# Nanobody designs against a Lactobacillaceae ATP-cone protein

The target was an ATP-cone domain-containing protein from Lactobacillaceae, or possibly one domain of it.

Target sequence: MDLAKSITDAKLRVIKNDGTLIEFHPDQLRAALSEFTNNPDVIKRSEVLILTQLLSYSEIKQFDLKCIVYRTLRQLRYSKVANQYYRKKLAHEL

Starting nanobody: QVQLQESGGGLVQAGGSLRLSCAASGSSFGIDIGGWYRQAPGKQREFVAISVGDYEVYAGSVKGRFTISRDNAKNTVYLQMNSLEPEDTAVYYCNVFIGRRHYWGQGTQVTVSA

Computed backbone of the complex, before any changes:
């Protein structure tokens, strides 16, 4: 199964804070993870688990998507990456 | 329509091993994603392992001790659990993604005694 293709074919939409709907592209997730780590195993395993969870959605609030990313990094014990992600992407929204 | 048969749970001493099985029936599609989750009393359900294509992803707490595998001909997902610890005690749930939908098993109890 190609997760990226499956997500793209489902046309998953992200609901931004202003109510705007934008299409989710898996490359956006990879780019976001790459801001915090160059380790290809961390990027790939995190991407696989995150995209798997996103298969349950036709649309998702941007905040909830970020929470999935953070929680996934924690579950995989990528704690340094998770803390950096939280500080930059989530801390000001709570 | 889709039905999951979970098996292999039980009581085992610390350091022991168990193999969980989850067989899917009632679909003409194969399992695209196989996964295992667990829930201990008083805790939230947590991720254990998933198998997607050639990739396997494990929770940090089980990496190196648990191995997920699939038999696509039997539409079955397995979880081999080695070096079991009392903290592994939980109800284990199979989750499979078939025909663009997730399905959950009813759960199987695993109890690890000191």
């Amino acid at each position: 199964m190609d997760l990226a293709k499956s997500i793209t074919d489902a046309k998953l939409r992200v609901i931004k804070n202003d109510g705007t709907l934008i299409e989710f592209h898996p490359d956006q997730l990879r780019a976001a993870l790459s801001e915090f780590t160059n380790n290809p195993d961390v990027i790939k395993r995190s991407e696989v688990l995150i995209l798997t969870q996103l298969l349950s959605y036709s649309e998702i609030k941007q905040f909830d998507l970020k929470c999935i990313v953070y929680r996934t990094l924690r579950q995989l014990r990528y704690s340094k990456v998770a803390n950096q992600y939280y500080r930059k992407k989530l801390a000001h929204e709570l | 329509q889709v039905q999951l048969q979970e098996s292999g749970g039980g009581l085992v001493q610390a350091g022991g091993s168990l193999r969980l099985s989850c067989a899917a029936s009632g679909s003409s599609f194969g399992i695209d994603i196989g996964g295992w989750y667990r829930q201990a009393p008083g805790k939230q359900r947590e991720f254990v392992a998933i198998s997607v294509g050639d990739y396997e992803v494990y929770a940090g707490s089980v990496k190196g001790r648990f191995t997920i595998s699939r038999d696509n001909a039997k539409n079955t997902v397995y979880l081999q659990m080695n070096s079991l610890e009392p903290e592994d005690t939980a109800v284990y749930y199979c989750n499979v993604f078939i025909g663009r939908r997730h399905y959950w098993g009813q759960g199987t109890q695993v109890t690890v005694s000191a």

The site comprised the target's helical residues Leu3, Lys44, Arg45, Val48, Leu49, Thr52, Leu55, Ser56, Gln75 and Leu76, plus Met1 and Arg77 in loops. Numbering is sequential along each chain rather than by antibody convention, and all mutations were in the nanobody. The structures and binding effects below are computed predictions, not measurements.

## Design 1: p.Val52Ala + p.Tyr55Phe

Predicted target engagement fell with p.Val52Ala + p.Tyr55Phe. In CDR2, Val52 had rested against target Leu3 and Val48, whereas alanine only grazed Val48. Phe55 kept tyrosine's contact with target Lys44 and added Val48. Lost hydrophobic packing at 52 was a plausible but unisolated cause.

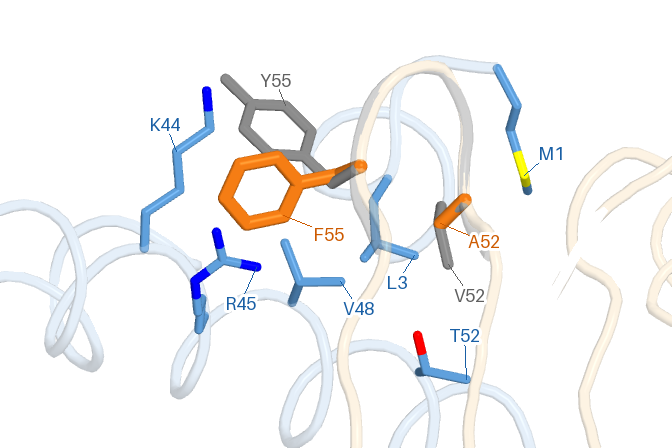
p.Val52Ala + p.Tyr55Phe near target Leu3, Lys44 and Val48, with old side chains gray, new ones orange and target residues blue. In every panel, a dashed line is a polar contact in that particular model; the discussion ignores those that don't recur across predictions.

## Design 2: p.Phe97Tyr

For p.Phe97Tyr, modelled binding strength shrank. Phe97 in CDR3 had lain against target Met1 and Leu55, but tyrosine met Lys44 in a different pose. The added hydroxyl may have suited the original nonpolar patch poorly.

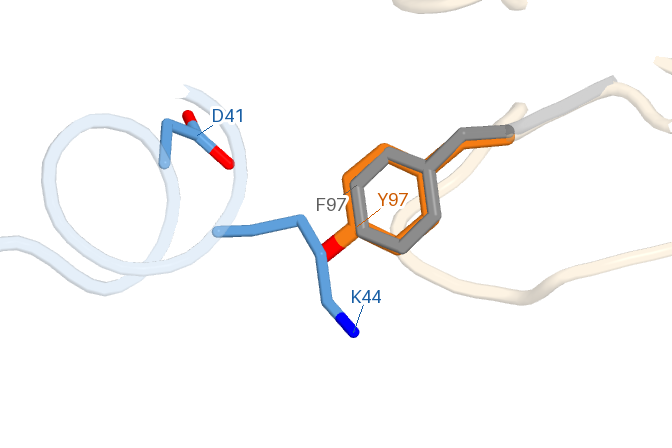
p.Phe97Tyr near target Asp41 and Lys44, with the old binder laid onto the new pose.

## Design 3: p.Asp32Ser + p.Ile50Leu

Predicted affinity stayed about level with p.Asp32Ser + p.Ile50Leu. Ser32 in CDR1 still touched target Met1, and Leu50 in CDR2 retained target Leu49 and Thr52, as befitted a similar hydrophobe. Binder Lys63 no longer sat near the like-charged target Arg45. The parent sequence was kept.

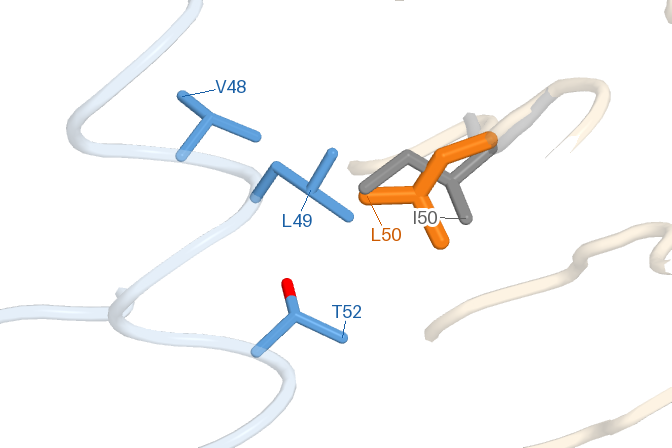
p.Ile50Leu beside target Val48, Leu49 and Thr52.

## Design 4: p.Tyr55Asn + p.Ala59Val

The pair p.Tyr55Asn + p.Ala59Val was computed to be strongly unfavorable for binding, and no reliable pose emerged. In CDR2, Tyr55 had leaned on target Lys44, and Ala59 had brushed Gln75. Either polarity at 55 or bulk at 59 could have been responsible.

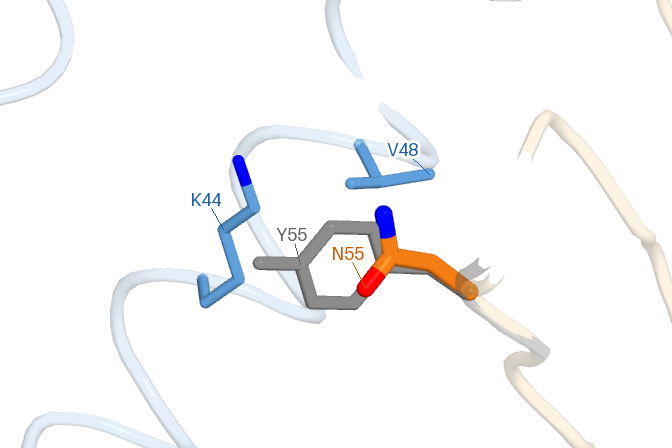
p.Tyr55Asn laid onto the parent pose, near target Lys44 and Val48.

## Design 5: p.Phe97Thr

With p.Phe97Thr, predicted engagement dropped far below that of the parent sequence. The model could not place the binder confidently. Small, polar threonine presumably could not replace the ring bridging target Met1 and Leu55.

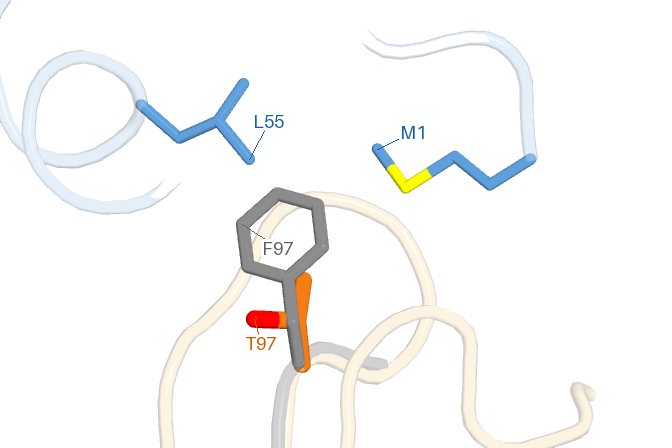
p.Phe97Thr laid onto the parent pose, near target Met1 and Leu55.

## Design 6: p.Val57Ala + p.His102Ile

For p.Val57Ala + p.His102Ile, expected binding strength fell sharply, leaving no dependable pose. Val57 in CDR2 had nestled among target Arg45, Val48 and Leu76, while His102 in CDR3 had only skimmed Thr52, Leu55 and Ser56. Shortening the well-packed valine was the likelier cause, though neither mutation was tested alone.

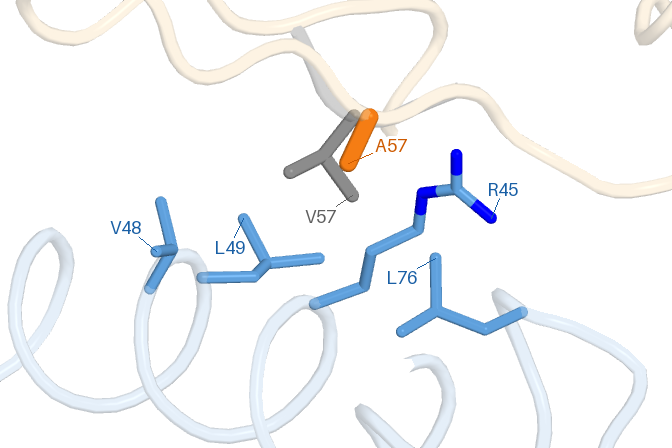
p.Val57Ala laid onto the parent pose, near target Arg45, Val48, Leu49 and Leu76.

## Design 7: p.Asp32Gly

Predicted affinity rose with p.Asp32Gly, which became the parent sequence. Glycine scarcely reached target Met1, where aspartate had packed, and binder Val52 lost its hold on target Val48. These contacts did not explain the gain, although glycine may have let CDR1 adopt a more comfortable backbone shape.

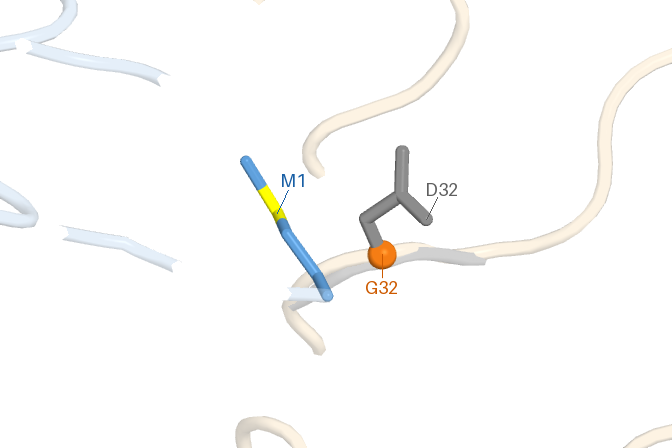
p.Asp32Gly beside target Met1.

## Design 8: p.Val52Ala

On its own, p.Val52Ala was unfavorable for modelled binding. Valine had packed against target Leu3, but alanine made only glancing contact with Leu3 and Val48. A methyl group appeared too short here, supporting the reading of design 1.

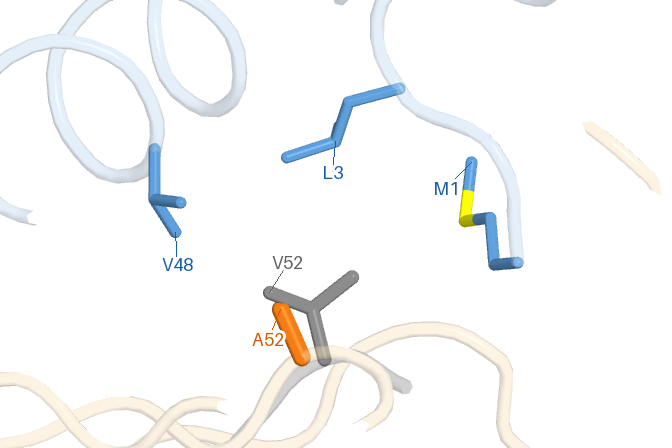
p.Val52Ala near target Met1, Leu3 and Val48.

## Design 9: p.Tyr55Phe + p.Val57Tyr

Predicted engagement was greatly reduced by p.Tyr55Phe + p.Val57Tyr, and no trustworthy pose was found. Position 55, previously against target Lys44, lost only a hydroxyl. The more probable culprit was a large ring in valine's place among target Arg45, Val48 and Leu76.

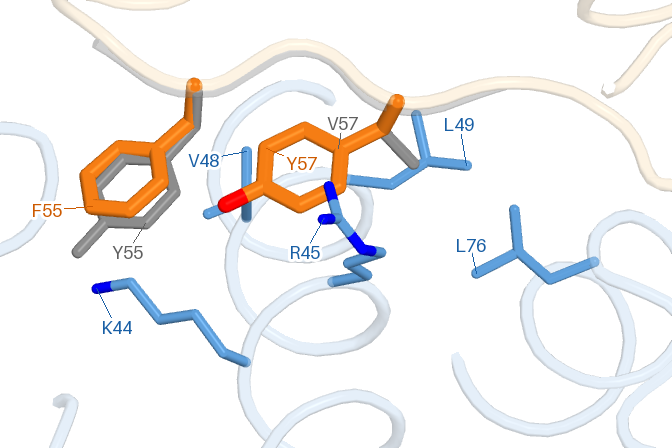
p.Tyr55Phe + p.Val57Tyr laid onto the parent pose, near target Lys44, Arg45, Val48 and Leu76.

## Design 10: p.Val52Tyr + p.Gly53Lys

For p.Val52Tyr + p.Gly53Lys, computed binding strength declined. The pose changed, with position 52 trading target Leu3 for Arg45, Val48 and Leu49. Lys53 in CDR2 found no stable partner, where glycine had grazed target Met1. Either larger side chain may have disturbed the original fit.

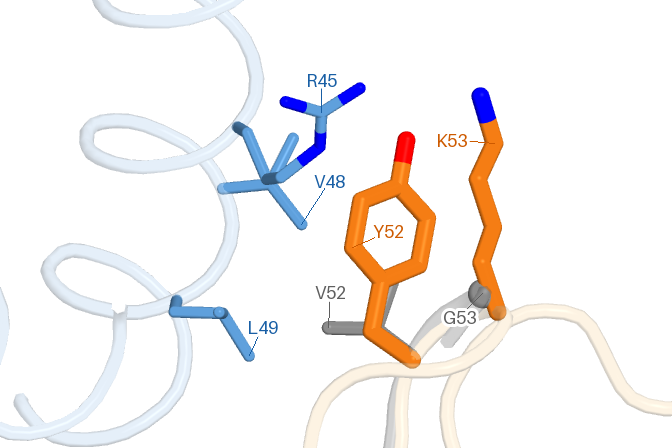
p.Val52Tyr + p.Gly53Lys near target Arg45, Val48 and Leu49, with the old binder laid onto the new pose.

## Design 11: p.Gly53Lys

Predicted affinity went far down with p.Gly53Lys alone. Like glycine, lysine only brushed target Met1. Binder Tyr55 gained target Arg45, and binder His102 gained packing against target Leu55 and a hydrogen bond to the Thr52 backbone. The contacts left the loss unexplained, though a long, charged side chain may have been costly here.

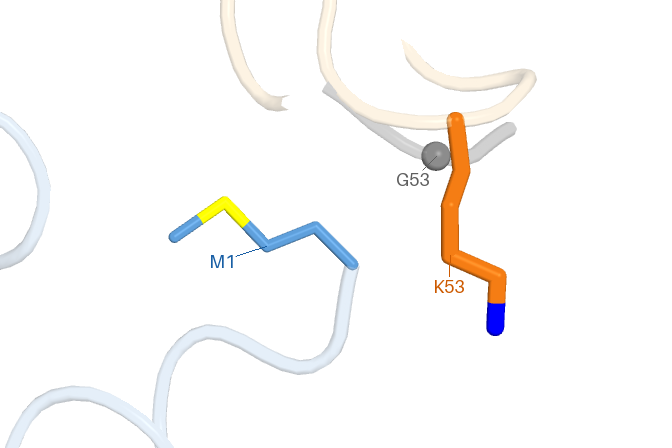
p.Gly53Lys beside target Met1.

## Design 12: p.Gly53Ser + p.His102Phe

The pair p.Gly53Ser + p.His102Phe was favorable for predicted binding and was carried forward. Ser53 hydrogen-bonded to the backbone of target Met1, which glycine had merely grazed. Phe102 settled against target Thr52 and Leu55, firming up histidine's faint contacts, and binder Val52 regained target Val48. Both the new bond and the more hydrophobic ring could have contributed.

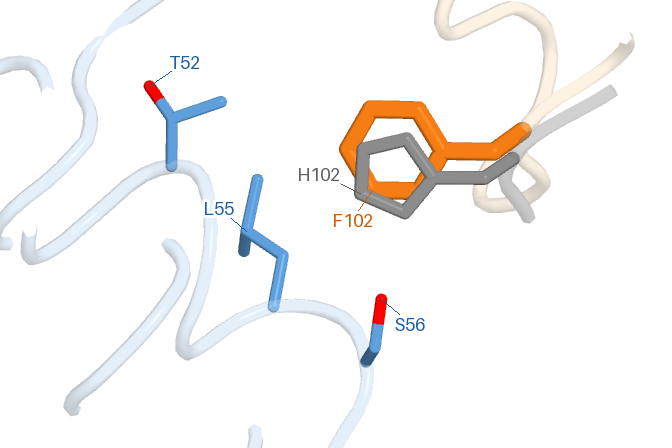
p.His102Phe beside target Thr52, Leu55 and Ser56.

## Design 13: p.Tyr55Val

Modelled engagement improved with p.Tyr55Val, giving a new parent sequence. Position 55 exchanged target Lys44 for Val48. A compact hydrophobe probably fitted better against that nonpolar side chain than tyrosine had against flexible, charged lysine.

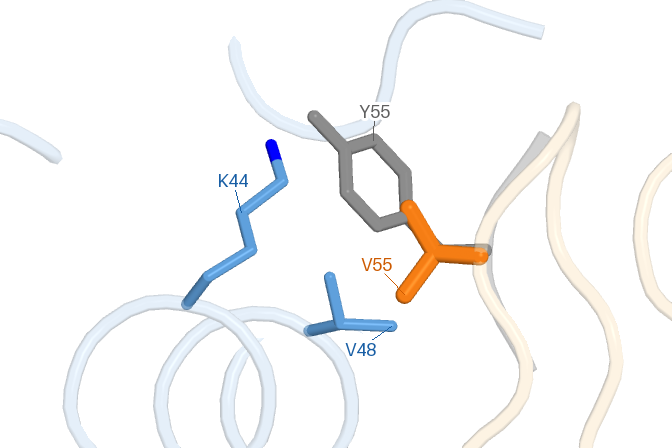
p.Tyr55Val near target Lys44 and Val48.

## Design 14: p.Tyr58Val

For p.Tyr58Val, predicted binding strength held about steady, and the parent sequence stayed. Both residues at this CDR2 position scarcely touched target Leu76, suggesting a peripheral role. Binder Glu56 lost its backbone hydrogen bond to target Arg45, and binder Val57 lost target Leu49, without evident net cost.

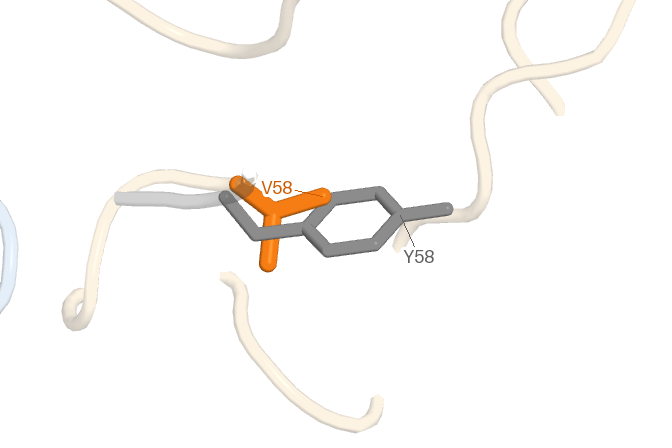
p.Tyr58Val, with no target residue close enough to draw.

## Design 15: p.Val52Lys

Computed affinity dropped steeply with p.Val52Lys. Valine had contacted target Leu3 and Val48, whereas lysine lay along Val48 and Leu49 in an altered pose. The hydrophobic patch probably accommodated its length and charge poorly.

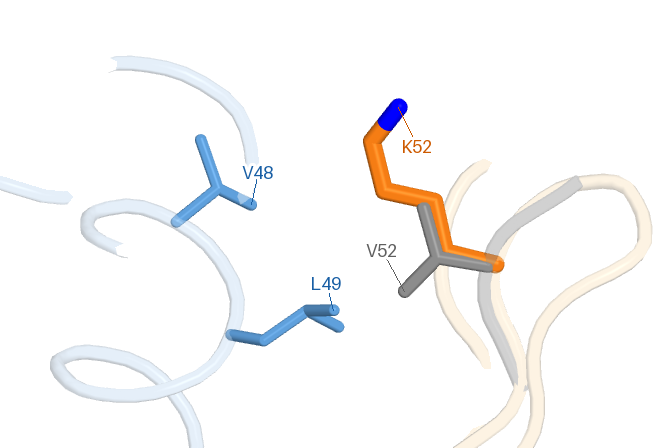
p.Val52Lys near target Val48 and Leu49, with the old binder laid onto the new pose.

## Design 16: p.Ile50Trp

The mutation p.Ile50Trp was highly unfavorable for predicted binding. Isoleucine had spanned target Val48, Leu49 and Thr52, but tryptophan kept only Thr52. Binder Gly60 lost its backbone hydrogen bond to target Arg77, while binder Val55 picked up target Lys44. The indole seemed too bulky to sit snugly against the helix.

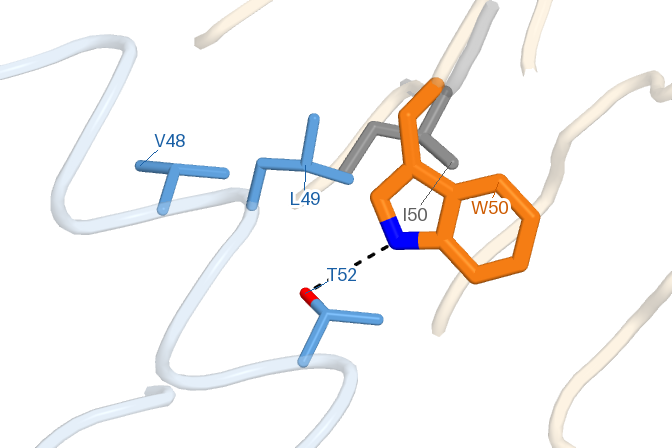
p.Ile50Trp beside target Val48, Leu49 and Thr52.

## Design 17: p.Ser53Asn

Predicted engagement with p.Ser53Asn was comparable to that of the parent sequence, which was retained. Asparagine preserved the hydrogen bond to the target Met1 backbone and also packed against that residue, while binder Val55 gained target Lys44. Either small polar side chain appeared adequate.

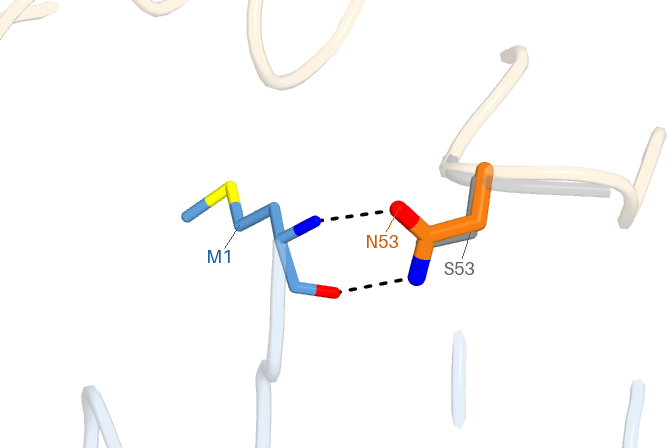
p.Ser53Asn beside target Met1.

## What the predictions favor

Design 13 was the best overall, carrying p.Asp32Gly + p.Gly53Ser + p.Tyr55Val + p.His102Phe. Its modelled interface was confident, and its predicted binding far exceeded that of the starting nanobody.

Final sequence: QVQLQESGGGLVQAGGSLRLSCAASGSSFGIGIGGWYRQAPGKQREFVAISVSDVEVYAGSVKGRFTISRDNAKNTVYLQMNSLEPEDTAVYYCNVFIGRRFYWGQGTQVTVSA

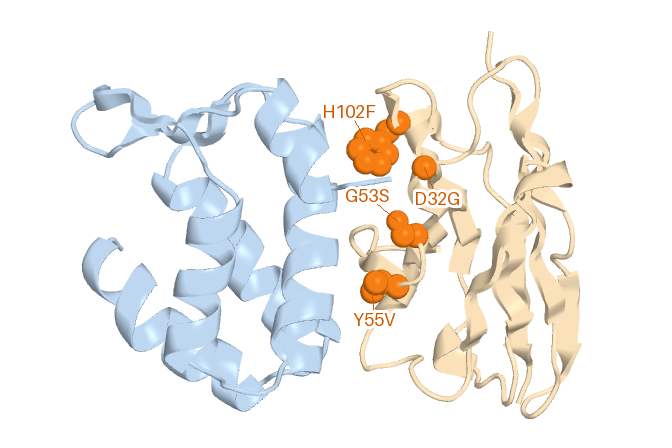
The final complex, with the target pale blue, the binder pale orange and side chains that differ from the start as orange spheres.

The predictions favored compact aliphatic residues around target Val48: isoleucine (or probably leucine) at binder position 50, and valine at 52, 55 and 57. They also favored phenylalanine at 97 and, with less certainty, at 102, flanking target Leu55. Serine or asparagine at 53 supplied a hydrogen bond to the target Met1 backbone, and glycine was preferred at 32.

Unmutated residues completed the interface. Binder Ile33 covered target Met1 and Thr52, and framework Phe47 covered target Leu49. The backbone of binder Glu56 bonded to target Arg45, and that of Gly60 to target Gln75 and Arg77.

The models argued against tryptophan at binder position 50, alanine at 52, lysine at 52 or 53, and tyrosine or threonine at 97. Shrinking or enlarging Val57 also looked risky, though that evidence came only from paired mutations.